Nanobody variants against a Janthinobacterium glutathione peroxidase

The target is glutathione peroxidase from Janthinobacterium: MTPMNDTTTLPPLPDRLSIDPSSLYHVAAVFENDVGIRFNDKERLDVEEYCISERWIKVASTKSLDRRGRPLQIKLKGKVEAFYR

The starting nanobody is: EVQLVESGGGVVQPGGSLRLSCAASGFTVSDNVMYWYRQAAGIERELIAAIYFFGSVFYVDSVKGRFTISRDNSENTMYLQMNSLRAEDTGLYYCARASYVGLEPRNESLIDSWGQGTLVTVSS

Predicted complex (target, then binder):
């Protein structure tokens, strides 16, 4: 029986990552796992894109919609940590 | 107002095929993340497939190559084509919805709507 931990390496989490496959920052291999986000030391589940070095996240608004009727994306500035679950 | 109604379940022999449907009302399927989950007797419900509003799809390893998720915007309906069915695929199949995406495709806490389920039985 081969230990998975010793021979399996998750791809490194990038500095910037988007769930949107049309984004230049979409990395499909990363999404074979869940990616957790802590923003200003508090976990958030609504993050659609992050950038650690530029210190921001993009989240879906619960109150505002774009012209297509979808939740508007809001950029929040702060400390960003990303991790695999 | 939001409703998800599954259909297409039934009894099928190993190696057979079924197509499940999830008819949606109260929202537009293509504007949401849509999921298929299944629950075998005595086991917690498990994610099997997802389709994102931008069209990307996700499958767990146990169904890759056998199951295909799709949607038809004109019918406001999501589908799950299940081929090469095995006894272990037996269970109650649910569709589910989340109104926005996160970076955690397997995290059920984003799901805000579930259907009632449709039963799939794979037996000889």
């Amino acid at each position: 029986m081969t230990p998975m931990n010793d021979t399996t390496t998750l791809p490194p989490l990038p500095d910037r990552l988007s769930i949107d496959p049309s984004s230049l920052y979409h990395v499909a291999a990363v999404f074979e796992n869940d990616v957790g986000i802590r923003f200003n030391d508090k976990e958030r589940l609504d993050v659609e894109e992050y950038c650690i070095s530029e210190r921001w996240i993009k989240v879906a608004s619960t109150k505002s919609l774009d012209r297509r009727g979808r939740p508007l994306q809001i950029k929040l500035k702060g400390k960003v940590e990303a991790f695999y679950r | 107002e939001v409703q998800l109604v599954e259909s297409g379940g039934g009894v099928v022999q190993p190696g057979g095929s079924l197509r499940l449907s999830c008819a949606a009302s109260g929202f537009t399927v293509s504007d949401n993340v849509m999921y298929w989950y299944r629950q075998a007797a005595g086991i917690e419900r498990e994610l099997i497939a997802a389709i994102y509003f931008f069209g990307s799809v996700f499958y767990v390893d146990s169904v890759k190559g056998r199951f295909t998720i799709s949607r038809d915007n004109s019918e406001n309906t999501m589908y799950l084509q299940m081929n090469s069915l095995r006894a272990e695929d037996t269970g109650l199949y649910y569709c589910a919805r989340a109104s926005y995406v996160g970076l955690e495709p397997r995290n059920e806490s984003l799901i805000d709507s579930w259907g009632q389920g449709t039963l799939v039985t794979v037996s000889s």

All structures and outcomes here are computed predictions, and none is measured in an assay.

The first mutant is F53Y, in CDR2 (numbering runs sequentially along each chain), where Phe53 rests against the target's Arg70. The binder bearing F53Y is predicted to engage the target more tightly than the starting design does. Tyr53 lies against target Pro71 and hydrogen-bonds to Glu48, so the gain probably comes from offering that carboxylate a hydroxyl. This mutant becomes the reference, on which further mutations are made.

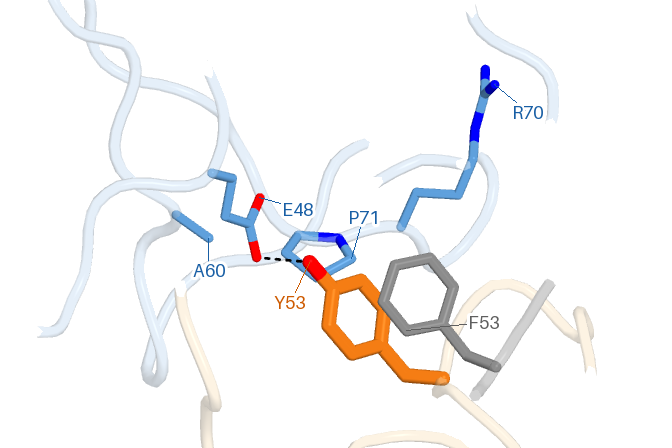
F53Y, with the old side chain in gray, the new in orange, and target Glu48, Ala60, Arg70 and Pro71 in blue. In every panel, a dashed line is a polar contact in that particular model; the text goes by what most predictions agree on, which may be fewer bonds.

D31W replaces a CDR1 aspartate that only grazes target Gly69. In the prediction, this variant seems to bind less strongly than the reference. Trp31 meets target Pro21 and the nanobody docks differently, which suggests that the indole finds its contact at the expense of a better overall arrangement. Asp31 stays.

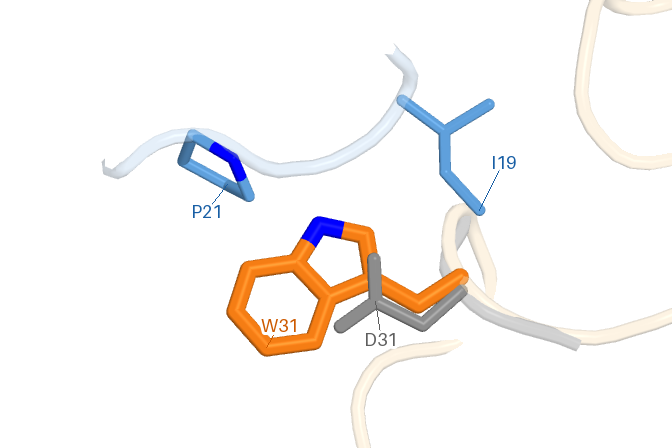
D31W near target Ile19 and Pro21, with the old binder laid onto the new pose.

In CDR3, G102M adds a long side chain where glycine lightly brushes target Ile19, Leu45, Asp46 and Val47. Placed in the reference, it shifts predicted binding very unfavorably. No reliable pose emerges, so I can only infer that methionine is too large for a spot where the loop runs so close to the target.

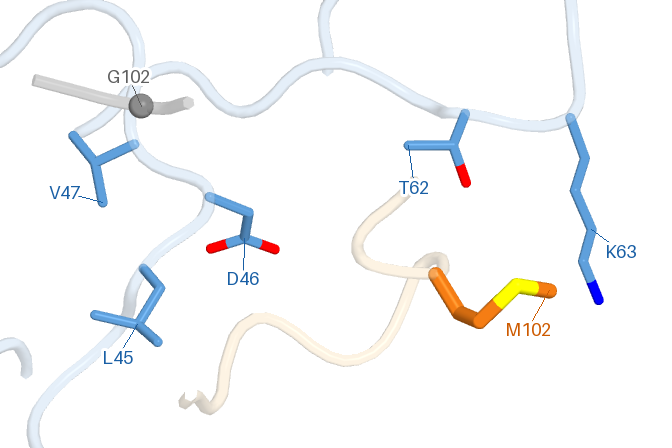
G102M laid onto the earlier pose, near target Leu45, Asp46 and Val47.

E104M removes a CDR3 charge. Glu104 touches target Asp34, Val35 and Arg85, forming a salt bridge with the arginine while sitting near the aspartate's like charge. The mutation likely favors complex formation, as modelled. Met104 lies against target Asp34 and Leu45, and binder Ser56 and Asn107 gain hydrogen bonds to target Ser22 and Asp34, respectively, although backbone bonds to Asp34 are lost. Relief of the repulsion plausibly outweighs the salt bridge. E104M joins F53Y in the reference.

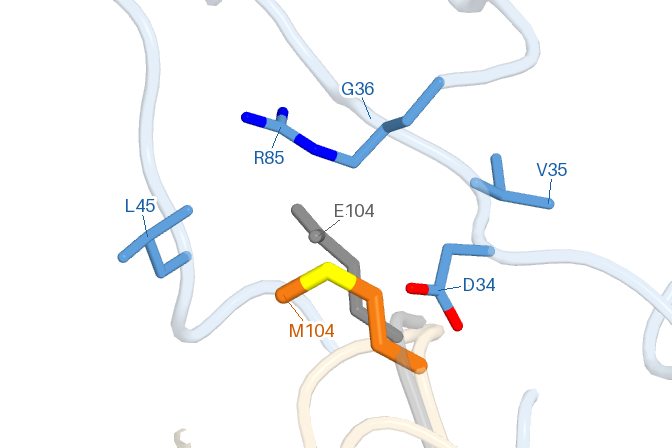
E104M with target Asp34, Val35, Leu45 and Arg85.

Back in CDR2, Y52K exchanges a ring that sits against target Pro21 for a flexible, charged chain. The variant appears to bind far less strongly than the reference in the prediction, and it cannot be placed with confidence. Aromatic faces pair well with proline rings, and lysine is presumably a poor substitute for that flat surface.

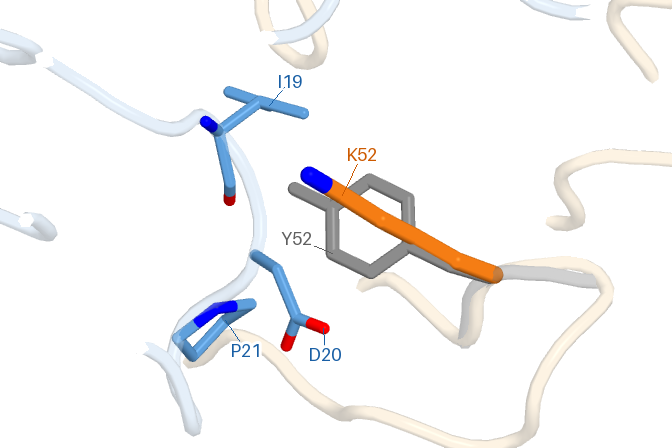
Y52K laid onto the earlier pose, near target Ile19, Asp20 and Pro21.

L103H alters a CDR3 leucine nestled among target Ile19, Phe31, Val35, Ile37, Val47, Glu48 and Tyr50, its backbone hydrogen-bonded to those of Val35 and Val47. The binder bearing L103H is expected to engage the target much less tightly than the reference does. Its position on the target is uncertain. The pocket is mostly hydrophobic, and a polar imidazole would probably give up its water there for little return.

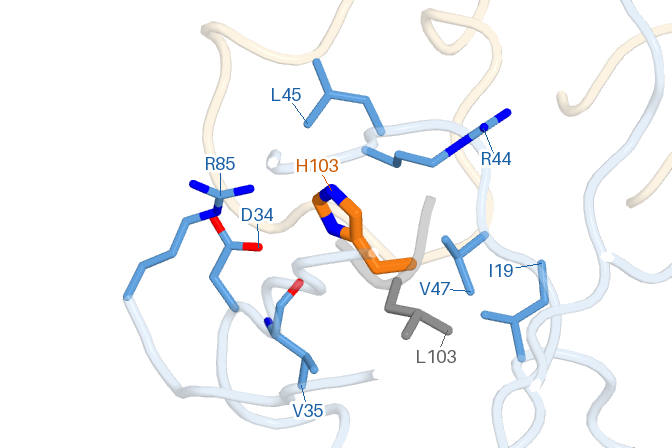
L103H with target Ile19, Val35, Leu45 and Val47 among the residues drawn.

Y53W enlarges the binder's Tyr53, which in the current reference hydrogen-bonds to target Glu48 and also contacts Ala60 and Pro71. This mutation shifts computed binding unfavorably. Trp53 leans on target Arg70 instead, with no bond to Glu48, and binder Ser56 loses its bonds to target Asp20 and Ser22. The position seems to reward a well-placed hydroxyl more than extra aromatic area, and Tyr53 is kept.

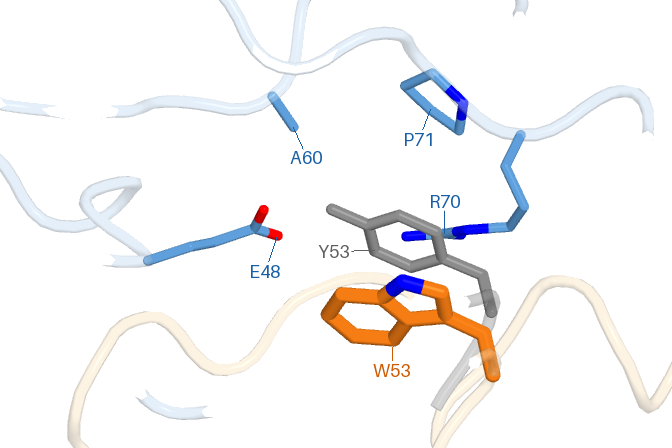
Y53W with target Glu48, Ala60, Arg70 and Pro71.

L103N puts an amide of roughly leucine's size at the position enclosed by target Phe31, Val35, Ile37 and their neighbors. By prediction, it likely disfavors complex formation, and strongly. There is no dependable pose to inspect, but together with histidine the result suggests that similar bulk is insufficient and the pocket needs a nonpolar occupant.

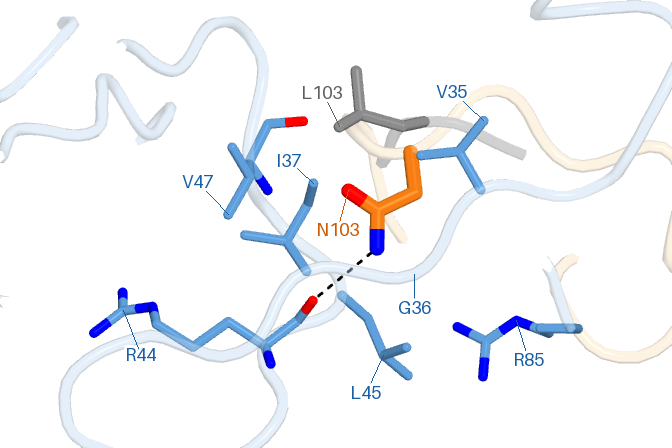
L103N with target Val35, Ile37, Leu45 and Val47 among the residues drawn.

F58V shrinks a CDR2 phenylalanine that makes only glancing contact with target Pro21. It seems from the modelling that this variant binds far less strongly than the reference, and its docking is unresolved. So slight a contact does not explain so large a loss. The ring may support the shape of CDR2, but that is conjecture.

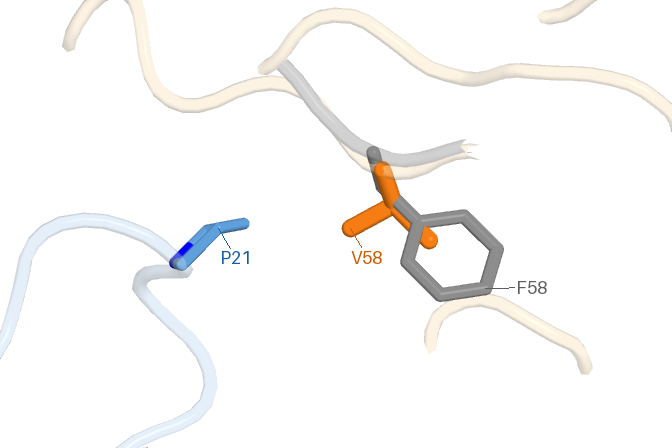
F58V laid onto the earlier pose, beside target Pro21.

G102S adds a small polar side chain to the glycine that skims target Ile19 and the stretch from Leu45 to Val47. Placed in the reference, it leaves predicted binding about where it was. Ser102 contacts target Asp46, while CDR2 trades hydrogen bonds to target Glu48 and Asp20 for contacts with Arg70 and Phe31. A small residue apparently fits, with gains and losses cancelling. The reference keeps glycine.

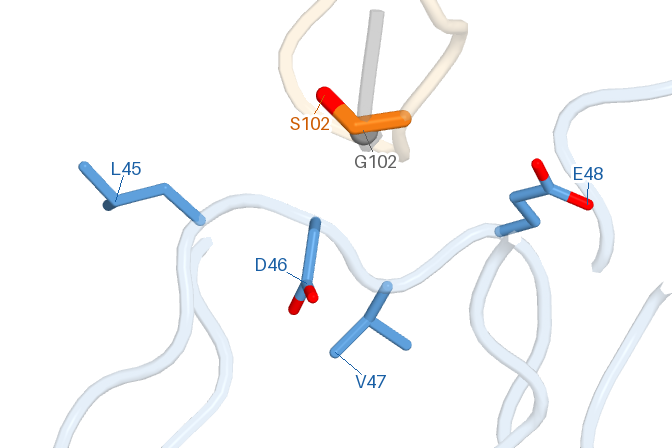
G102S with target Leu45, Asp46, Val47 and Glu48.

R106W replaces a CDR3 arginine that forms a salt bridge with target Glu32 and hydrogen-bonds to the backbone of Phe31. The mutation is predicted to disfavor complex formation heavily. Trp106 bonds to target Asp34 instead and the pose shifts, taking binder Tyr52 off target Pro21 and breaking the bond from binder Tyr53 to target Glu48. Arginine may help hold the nanobody in the orientation that CDR2 needs.

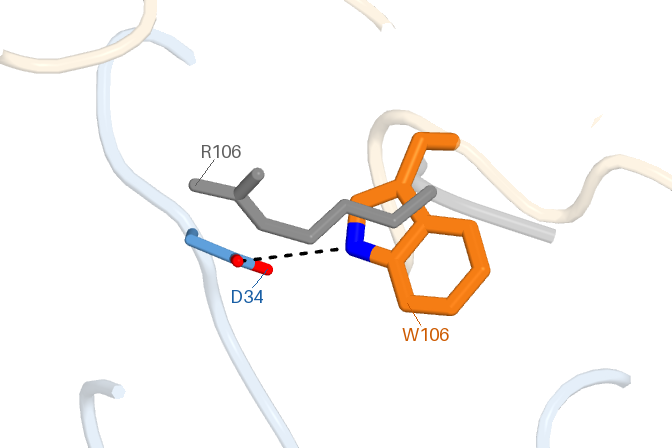
R106W beside target Asp34, with the old binder laid onto the new pose.

Next door, N107Y changes an asparagine that touches and hydrogen-bonds to target Asp34. The binder bearing N107Y engages the target less tightly than the reference in the model. Tyr107 hardly reaches target Asp34 and Arg85, and binder Tyr52, Ser56 and Val101 lose contacts, though Arg106 gains hydrogen bonds. The short amide probably meets the carboxylate in a way the long ring cannot.

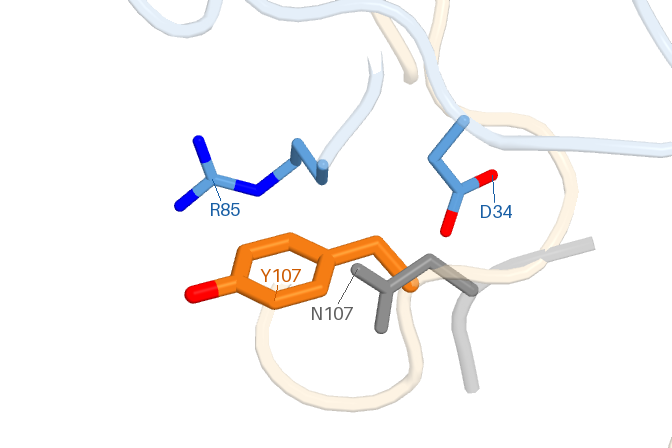
N107Y with target Asp34 and Arg85.

G102W puts the largest side chain on the binder glycine lying alongside target Leu45, Asp46 and Val47. This variant seems, as computed, to bind much less strongly than the reference, and yields no trustworthy pose. With serine tolerated and methionine not, a size limit is the simplest reading.

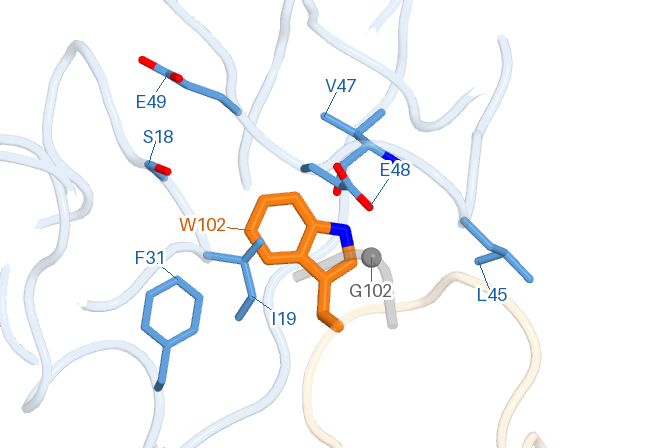
G102W laid onto the earlier pose, near target Ile19, Phe31, Leu45, Val47 and Glu48.

R106Y offers a neutral hydrogen-bond donor in place of the arginine paired with target Glu32. In the reference, it shifts predicted binding sharply for the worse. Tyr106 settles against target Asp34, the pose moves, and CDR2 gives up the same contacts as with tryptophan. A donor on an aromatic ring apparently cannot stand in for the guanidinium.

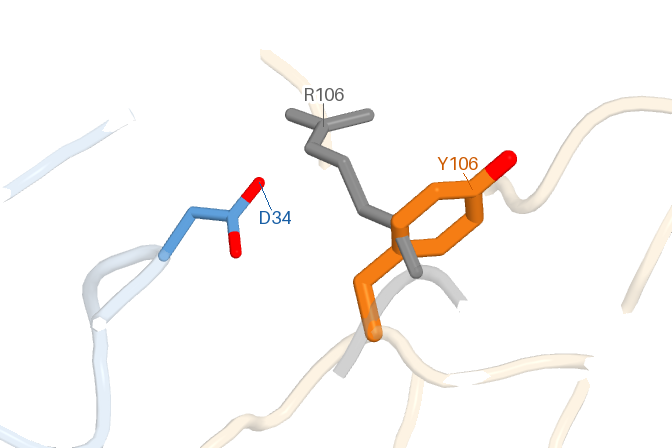
R106Y beside target Asp34, with the old binder laid onto the new pose.

R106L keeps an aliphatic side chain but removes the group that bonds to target Glu32 and the Phe31 backbone. As modelled, it likely disfavors complex formation by a wide margin. Leu106 still touches Glu32, and its backbone bonds to target Asp34, but the salt bridge is gone, and binder Tyr100 and Val101 lose contact with target Asp46 and Ile19, respectively. All three replacements lack the positive charge, which makes that the likeliest common cause.

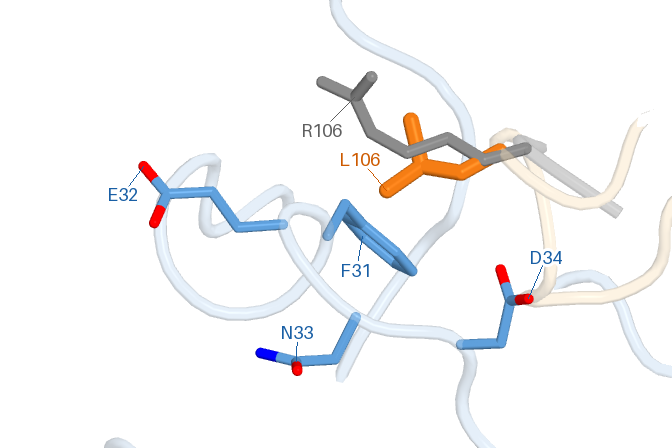
R106L with target Phe31, Glu32, Asn33 and Asp34.

Y100M swaps a CDR3 tyrosine lying against target Leu45 and Asp46 for a slimmer, flexible side chain. The binder bearing Y100M is predicted to engage the target more tightly than the reference does. Met100 touches the same residues, so the contacts do not explain the gain, though methionine may mold to that surface more easily. The mutation is kept.

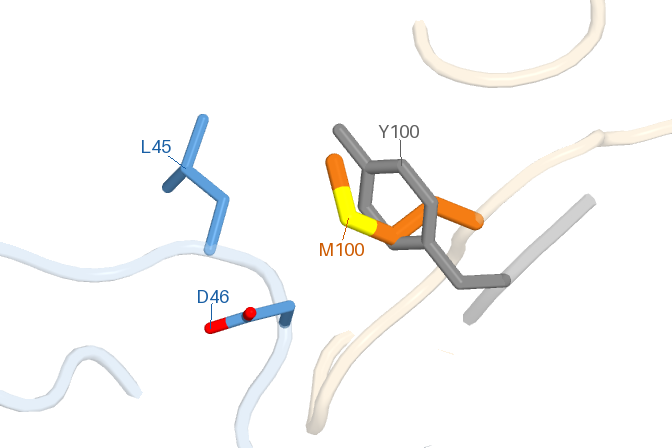
Y100M with target Leu45 and Asp46.

The best design of the series carries F53Y, E104M and Y100M. It has a confidently modelled interface and is predicted to bind far better than the start: EVQLVESGGGVVQPGGSLRLSCAASGFTVSDNVMYWYRQAAGIERELIAAIYYFGSVFYVDSVKGRFTISRDNSENTMYLQMNSLRAEDTGLYYCARASMVGLMPRNESLIDSWGQGTLVTVSS

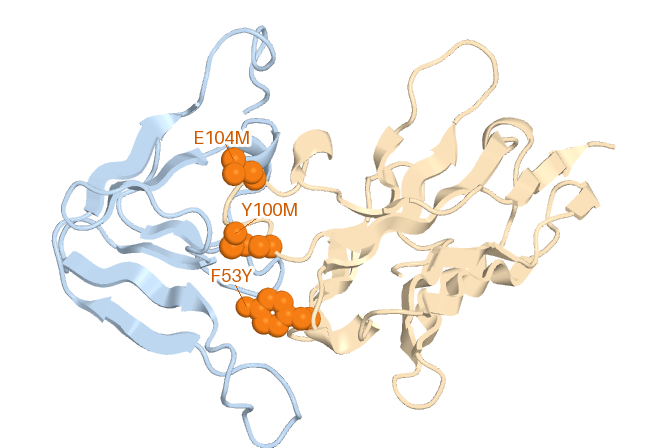
The whole final complex, with the target in pale blue, the binder in pale orange, and side chains that differ from the start as orange spheres.

The predictions favor a binder that seats Leu103 in the target's hydrophobic pocket around Ile19, Phe31, Val35, Ile37 and Val47, with glycine or a residue as small as serine just before it at 102. Along the target's acidic edge, they favor Arg106 by Glu32, and Asn107 and an uncharged Met104 by Asp34. The case for arginine rests on its replacements, since the final model shows it touching Glu32 without the salt bridge. At binder position 100, methionine is preferred to tyrosine.

In CDR2, the predictions favor Tyr52 against target Pro21, Tyr53 donating its hydroxyl to target Glu48, and Phe58 left in place despite its slight contact. They argue against polar residues at 103, bulk at 102, an acid at 104, neutral replacements at 106, lysine at 52, and larger rings at 31, 53 or 107.